Interviewer: What surface does this antibody Fv cover?

Designer: A patch of strands and loops, rich in aromatic side chains, on the protein with UniProt accession Q9YH85. All structures and outcomes here are computed, not measured.

Interviewer: The target sequence is: ASCIVSGYGHYLTFDGFSFDFQSSCALVLCTTIHGACERSDTFPTFTVTVTAKNEDRDTSLACVVKQVEVEVFNYYIVIHRAYKYTVMINNERLYLPLKLGQGKVNIFAFGFHIVVETDFGLKVVYDWKTFLSVTIPRSFQNLTYGLCGRYNGNPDDDLVAAGGTPRFGVTDFVQSWAKRDTFCR

The starting Fv, numbered sequentially along each chain, is: VH: QVQLVQSGAEVKKPGSSVKVSCKASGGTFSSYFMSWVRQAPGQGLEWIGGIIPEFGYANYNAKFQGRVTITVDKSTTTAYMELSSLRSEDTAVYFCARESGRSYSYGMDVWGQGTTVTVSS VL: DIQMTQSPSSLSASVGDRVTITCKASQSIDSYVAWYQQKPGKAPKFLIYAASSLQSGVPDRFSGSGSGTDFTLTISSLQPEDFATYFCQQTYDSPYTFGQGTKLEIK

The two are predicted to dock like this:
Amino acid sequence: ASCIVSGYGHYLTFDGFSFDFQSSCALVLCTTIHGACERSDTFPTFTVTVTAKNEDRDTSLACVVKQVEVEVFNYYIVIHRAYKYTVMINNERLYLPLKLGQGKVNIFAFGFHIVVETDFGLKVVYDWKTFLSVTIPRSFQNLTYGLCGRYNGNPDDDLVAAGGTPRFGVTDFVQSWAKRDTFCR
Amino acid sequence: QVQLVQSGAEVKKPGSSVKVSCKASGGTFSSYFMSWVRQAPGQGLEWIGGIIPEFGYANYNAKFQGRVTITVDKSTTTAYMELSSLRSEDTAVYFCARESGRSYSYGMDVWGQGTTVTVSS
Amino acid sequence: DIQMTQSPSSLSASVGDRVTITCKASQSIDSYVAWYQQKPGKAPKFLIYAASSLQSGVPDRFSGSGSGTDFTLTISSLQPEDFATYFCQQTYDSPYTFGQGTKLEIK
Repeated sequence: ASCIVSGYGHYLTFDGFSFDFQSSCALVLCTTIHGACERSDTFPTFTVTVTAKNEDRDTSLACVVKQVEVEVFNYYIVIHRAYKYTVMINNERLYLPLKLGQGKVNIFAFGFHIVVETDFGLKVVYDWKTFLSVTIPRSFQNLTYGLCGRYNGNPDDDLVAAGGTPRFGVTDFVQSWAKRDTFCR
Repeated sequence: QVQLVQSGAEVKKPGSSVKVSCKASGGTFSSYFMSWVRQAPGQGLEWIGGIIPEFGYANYNAKFQGRVTITVDKSTTTAYMELSSLRSEDTAVYFCARESGRSYSYGMDVWGQGTTVTVSS
Repeated sequence: DIQMTQSPSSLSASVGDRVTITCKASQSIDSYVAWYQQKPGKAPKFLIYAASSLQSGVPDRFSGSGSGTDFTLTISSLQPEDFATYFCQQTYDSPYTFGQGTKLEIK
């Protein structure tokens, strides 16, 4: 299944629910880590975080994906739109393509996109502008949290964040998945 | 062996639409980056737009935005390009082409044979 | 959009000649340039990617060079089958854009 972020702050969850929200916060899209207890011996852990930025346009409101972060295995991968064809890996900037951990993580360019693939089936595709997708295999059903929802086949509970909550709560839902930078909007 | 086979030539009147198909075989269609490129008689190449079938996300040259729609049918491994409000300047050969993420070659390495579209009154 | 300005627009040469075709980008595009060969009535053929990397199956008399804004395609010793039109393309950013083409003709 795939979760998509696209222009104008549009989000499509793993279960097919869509919502719009514009924020400059770093937001957790998809994570297998929830709460203080973290690890499962049965599946790899990862977190994908998106940071958007509103851009000044003529007649339209534009929202770009400024930065994508992927935490997986012992790698902290930062993809920033200002530094095309490079990534930060554990605070070191490296040029594409990259093969990490003898193929556990592959990072490469493809068309107008950067692709991060793991050996367990996580796939992150980013076009350096407005399009980001996160794809995970079916084995992660019911194992994920974040803006991409629960991957449980029920779009009606995708907005149930860590605090759990109703239709009024898109703002509360999104803000519950913001990383600790409390000065963003 | 990746192959791209396009639909046949079309003759159209101004103001109408044309839809060109591009059937792929011999690879993993869902992971291609499929582009449409046109060439007017005696002229150079012009990128119209492209799509990754796996995601259904189309990217367009702004010159054609509002007149062009690019789609895919994954079950038939076919890409489509529809151009509307045709004018005589749209007379060209229309190519589909793919770029493969696995090759790291950063370019369109497989092309269809081209589809001639003629717009005349 | 990134403009790709190709020169010359046409070129006459003999078999065995060394020819050079240039392509200039309107902004730095690092090395993200591809080169194509096109014969009349045919689809373009992919020759070079990343400014200087030769596509599999392309003869080594073809070479590419450059980075930033200035790029060159060189054919070191022309063969009869090399008489065609050549296009550069930037692969750096959307939309993809091509040079105007260079027609290489037999003298």

Is the first candidate, heavy-chain Tyr57→Glu + light-chain Tyr32→Phe, bad news for binding?

Designer: Neither good nor bad, as predicted, so the start remains the running best. Glu57 still lies against target Phe131 but loses the hydrogen bond to target Asp127. Phe32 keeps target Tyr85 and adds Tyr95, perhaps compensating.

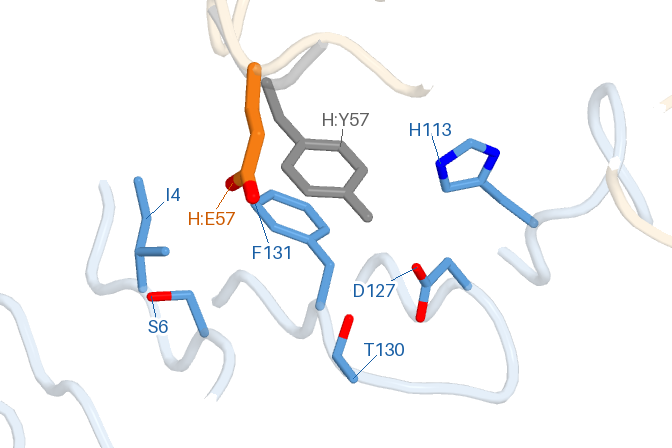
Heavy-chain Tyr57→Glu near target Asp127 and Phe131, with the old side chain gray, the new one orange and target residues blue. In every panel, a dashed line is a polar contact in that particular model; the text counts only contacts that most of the models share.

Interviewer: Does heavy-chain Phe55→Trp + light-chain Ser94→Asn bind more tightly than the running best?

Designer: No, predicted binding is essentially unchanged, and neither edit stays. The larger ring keeps target Val125 and trades Ser133 for Phe110, Val115 and Lys123. Asn94 repeats serine's contacts with target Phe112 and Lys129.

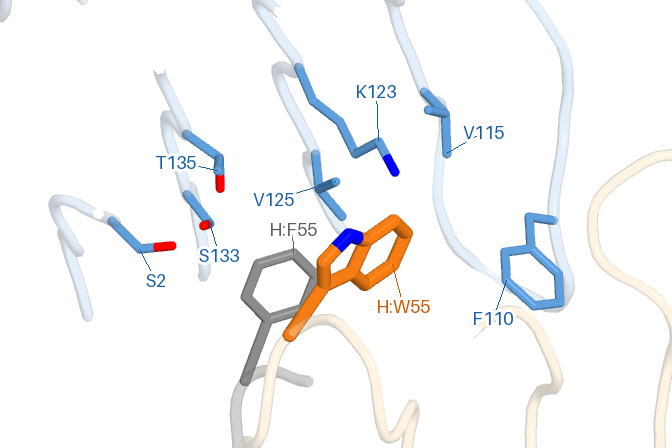
Heavy-chain Phe55→Trp near target Phe110, Val115, Lys123 and Val125.

Interviewer: Is the binder worse after heavy-chain Glu54→Ser + heavy-chain Tyr106→Trp + light-chain Thr91→Ser?

Designer: No, it is expected to bind about the same, so the start stands. The edits respectively remove a salt bridge to target Lys123, packing against target Ala109 and a backbone hydrogen bond to target Tyr85. A new backbone bond between heavy-chain Ser103 and target Ala109 may help offset that.

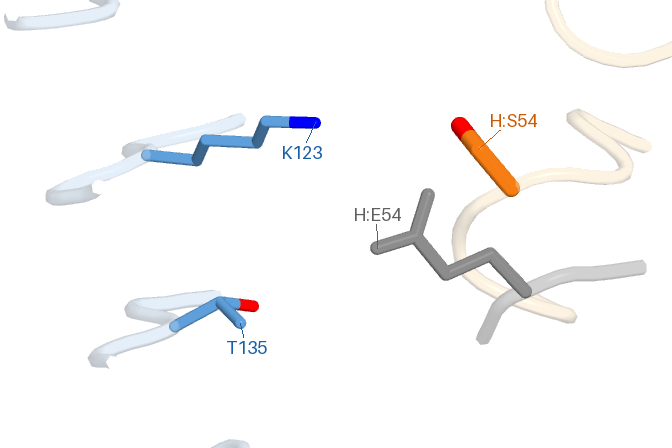
Heavy-chain Glu54→Ser near target Lys123 and Thr135.

Interviewer: Does heavy-chain Tyr106→Trp + light-chain Asp30→Tyr + light-chain Thr91→Ser lose affinity?

Designer: No, predicted affinity is preserved, though nothing is adopted. Trp106 reaches target Pro97 as well as Ala109, and Tyr30 finds target Tyr95. Meanwhile, light-chain positions 91 and 94 lose their backbone hydrogen bonds to the target.

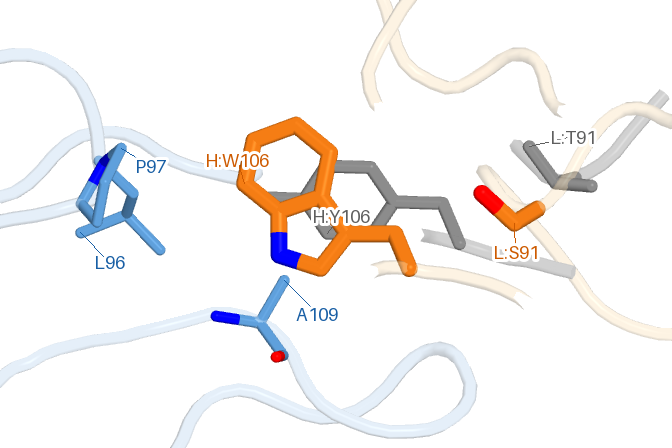
Heavy-chain Tyr106→Trp + light-chain Thr91→Ser, with target Leu96, Pro97 and Ala109.

Interviewer: Does heavy-chain Ser103→Val + heavy-chain Ser105→Pro + light-chain Ser94→Asn make the association less stable?

Designer: No, the modelled association becomes more stable, making this the running best. Neither heavy-chain serine has a steady contact beforehand. Now Val103 meets target Pro97, Pro105 meets target Tyr85, and the backbones of heavy-chain Arg102 and Val103 hydrogen-bond to that of target Ala109. Valine and proline restrict backbone motion, so they may hold CDR-H3 against this strand. Asn94 keeps the same contacts, and no edit can be credited alone.

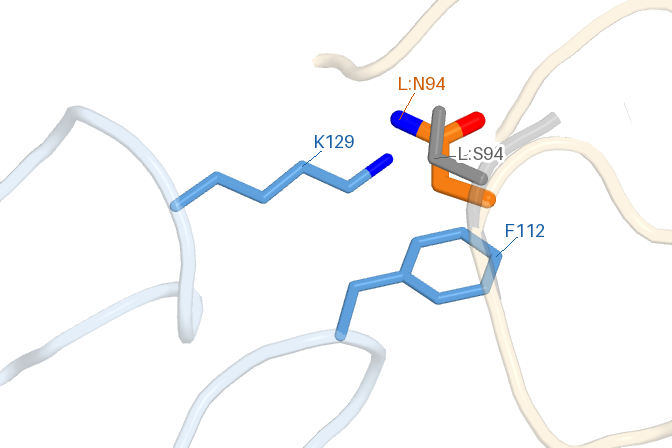
Light-chain Ser94→Asn near target Phe112 and Lys129.

Interviewer: Is it correct that heavy-chain Arg102→Phe + heavy-chain Val103→Met + light-chain Asp93→Met outperforms the running best?

Designer: No, it is predicted to underperform and is dropped. Arg102 lies along target Phe108 and Phe110 and forms a salt bridge with Glu117, whereas phenylalanine only grazes the site. Both backbone bonds to target Ala109 vanish, as do Asp93's salt bridges to target Lys84 and Lys129. Hydrophobic bulk seems a poor substitute for those polar pairings.

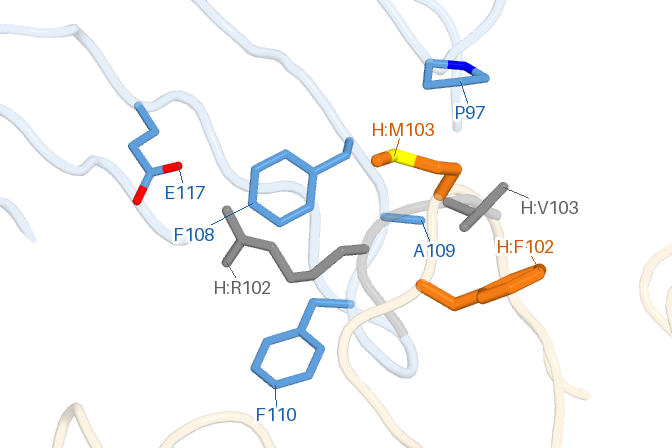
Heavy-chain Arg102→Phe + Val103→Met near target Pro97, Phe108, Ala109, Phe110 and Glu117.

Interviewer: Is heavy-chain Asn59→Tyr + light-chain Asp30→Phe + light-chain Tyr96→Arg bad news?

Designer: Yes, very bad news for predicted binding, so the running best stays. Beforehand, Asn59 and Tyr96 both touch target Phe112, while Asp30 skims target Tyr95. The candidate cannot be placed reliably, so disruption around target Phe112 is only a guess.

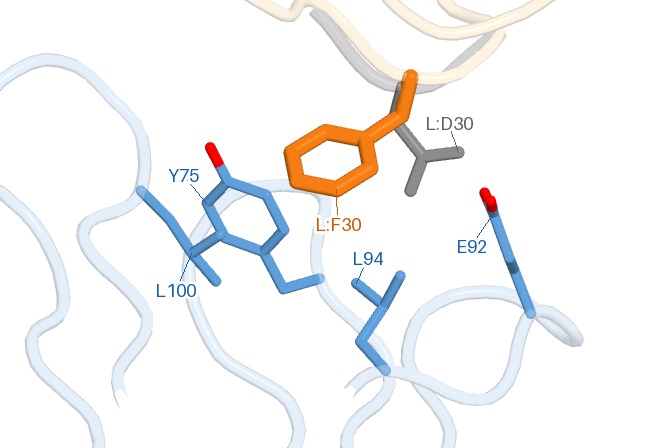
Light-chain Asp30→Phe, with the old binder laid onto the new pose, near target Tyr75, Glu92, Leu94 and Leu100.

Interviewer: Does heavy-chain Gly27→Tyr + heavy-chain Ser100→Pro + light-chain Thr91→Ser bind more tightly?

Designer: Yes, it is predicted to, and it becomes the running best. The contacts don't explain why: positions 27 and 100 have no steady target partner before or after, and 91 still just brushes target Tyr85. An effect on loop shape is possible.

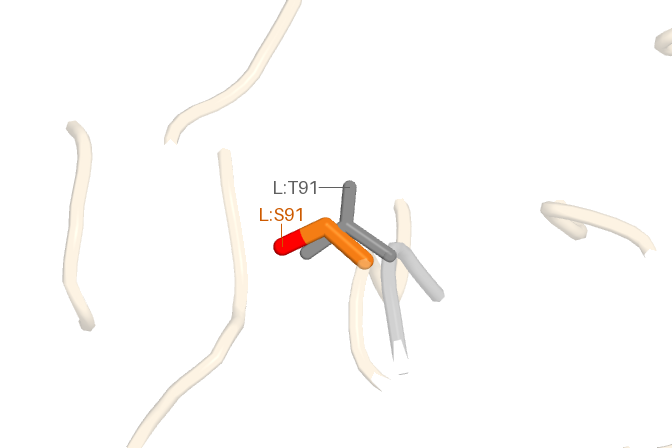
Light-chain Thr91→Ser, with no target residue close enough to draw.

Interviewer: Is the binder worse after heavy-chain Ser31→Asp + Val103→Ser + Tyr104→Trp?

Designer: Yes, computed binding is worse, and the edits are discarded. Position 31 remains marginal at target Phe110, Trp104 rests more fully on target Pro97, and Ser103 keeps the backbone bond to target Ala109. These contacts show no clear cause, though losing valine's branching might loosen the loop.

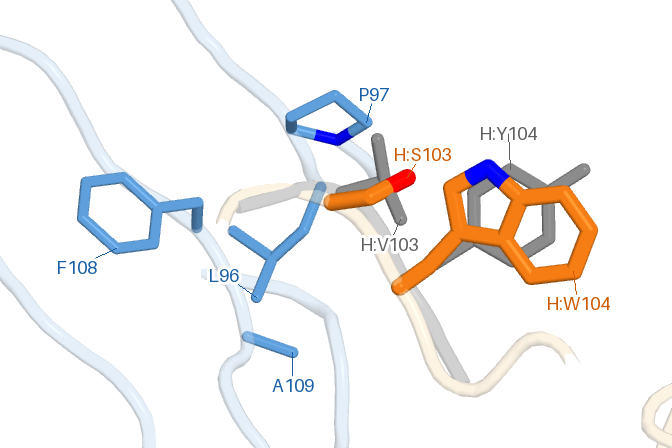
Heavy-chain Val103→Ser + Tyr104→Trp near target Leu96, Pro97, Phe108 and Ala109.

Interviewer: Does heavy-chain Val103→Ser + light-chain Val33→Leu + light-chain Ala34→Asn lose affinity?

Designer: Yes, a little predicted affinity is lost, so nothing carries forward. Neither light-chain position has a steady target contact in either form, and the bond to target Ala109 survives. Serine at 103 again accompanies a decline, but its effect is not isolated.

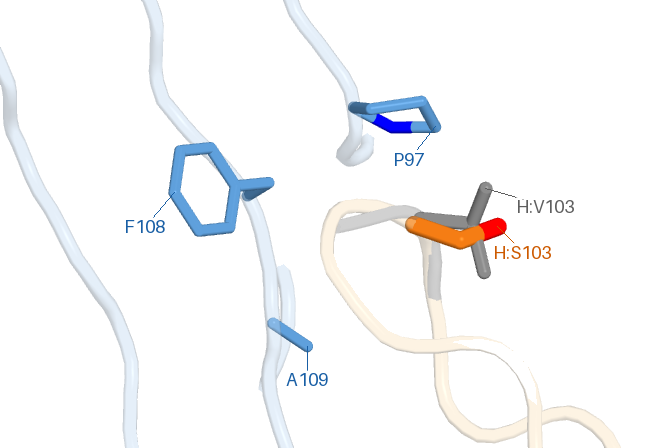
Heavy-chain Val103→Ser near target Pro97, Phe108 and Ala109.

Interviewer: Does heavy-chain Phe55→Leu + Ala58→Thr + Val103→Thr + Tyr106→Leu destabilize the association?

Designer: No, it is modelled as more stable, and this is the new running best. Thr103, branched like valine, keeps the bond to target Ala109. Thr58 brushes target His113, and neighboring heavy-chain Asn59 gains hydrogen bonds to that histidine and the backbone of target Phe112. Those may outweigh the losses: Leu55 gives up target Val115 and Val125, keeping Lys123, and heavy-chain Glu54 loses its salt bridge. Position 106 has no steady contact either way.

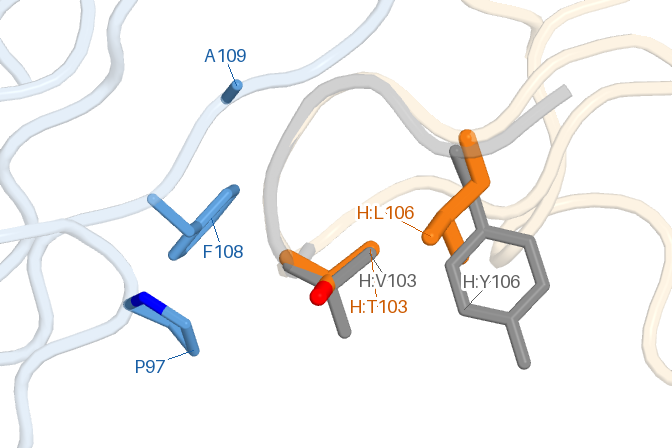
Heavy-chain Val103→Thr + Tyr106→Leu near target Pro97, Phe108 and Ala109.

Interviewer: Is it correct that heavy-chain Phe33→Leu + light-chain Ser91→Val outperforms the running best?

Designer: No, it slightly underperforms in the predictions and is set aside. Leu33 still covers target Phe110 and Gly111, but Val91 loses a faint touch on target Phe112. Heavy-chain Ile52 also leaves target His113 amid other CDR-H2 shifts, suggesting a subtly poorer fit.

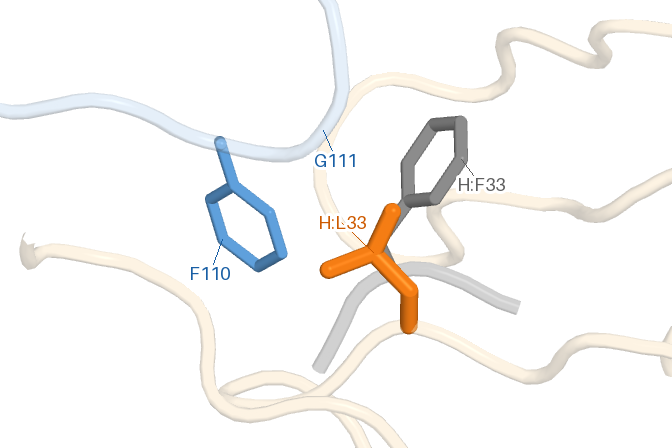
Heavy-chain Phe33→Leu near target Phe110 and Gly111.

Interviewer: Is light-chain Val33→Leu + Ser91→Leu bad news for binding?

Designer: The prediction is neither good nor bad, and the running best holds. Position 33 still lacks a steady contact, and Leu91, like serine, only grazes target Tyr85 and Phe112.

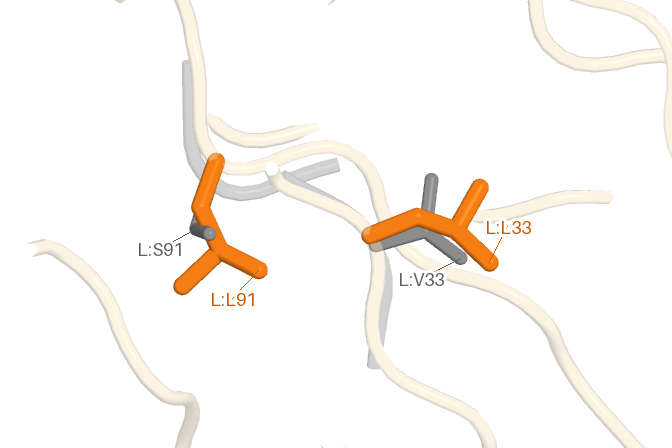
Light-chain Val33→Leu + Ser91→Leu, with no target residue close enough to draw.

Interviewer: Does heavy-chain Ser30→Phe + Thr58→Gln + Arg102→Leu bind more tightly?

Designer: No, predicted binding is far weaker, and the candidate is rejected. No dependable pose emerges, so its contacts are unknown. Ser30 and Thr58 only skim the target, which makes losing Arg102 the likeliest cause: leucine cannot replace its salt bridge to target Glu117.

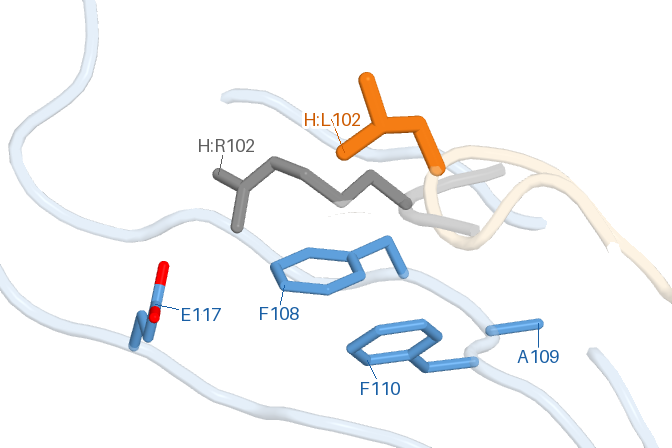
Heavy-chain Arg102→Leu, with target Phe108, Ala109, Phe110 and Glu117.

Interviewer: Which design is best overall?

Designer: The one carrying heavy-chain Gly27→Tyr + Phe55→Leu + Ala58→Thr + Ser100→Pro + Ser103→Thr + Ser105→Pro + Tyr106→Leu and light-chain Thr91→Ser + Ser94→Asn. It is predicted to bind far better than the start, with a confidently modelled interface.

Its sequence is: VH: QVQLVQSGAEVKKPGSSVKVSCKASGYTFSSYFMSWVRQAPGQGLEWIGGIIPELGYTNYNAKFQGRVTITVDKSTTTAYMELSSLRSEDTAVYFCAREPGRTYPLGMDVWGQGTTVTVSS VL: DIQMTQSPSSLSASVGDRVTITCKASQSIDSYVAWYQQKPGKAPKFLIYAASSLQSGVPDRFSGSGSGTDFTLTISSLQPEDFATYFCQQSYDNPYTFGQGTKLEIK

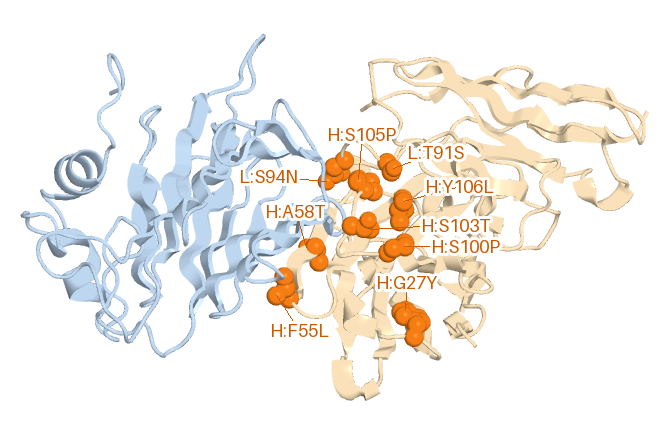
The whole final complex, with the target pale blue, the binder pale orange and side chains that differ from the start as orange spheres.

Interviewer: What does this target want from a binder?

Designer: The predictions favor a CDR-H3 that pairs backbone to backbone with target Ala109. On the heavy chain, that suggests arginine at 102 to span target Phe108, Phe110 and Glu117, a small branched residue at 103, and proline at 105 against target Tyr85.

They also favor surrounding target Phe112 with heavy-chain Trp47 and hydrogen-bonding Asn59, plus light-chain Asn94 and Tyr96. Hydrophobic heavy-chain Phe33 and Ile52 cover target Phe110, aromatic light-chain Tyr32 and Tyr92 meet target Tyr85, and acidic light-chain Asp93 pairs with target Lys84.

Because the edits come in groups, individual preferences remain inferences. Still, the predictions argue against hydrophobic replacements for heavy-chain Arg102, and against putting bulk at heavy-chain 59 together with charge at light-chain 96. Tryptophan at heavy-chain 55, 104 or 106 brings no evident benefit.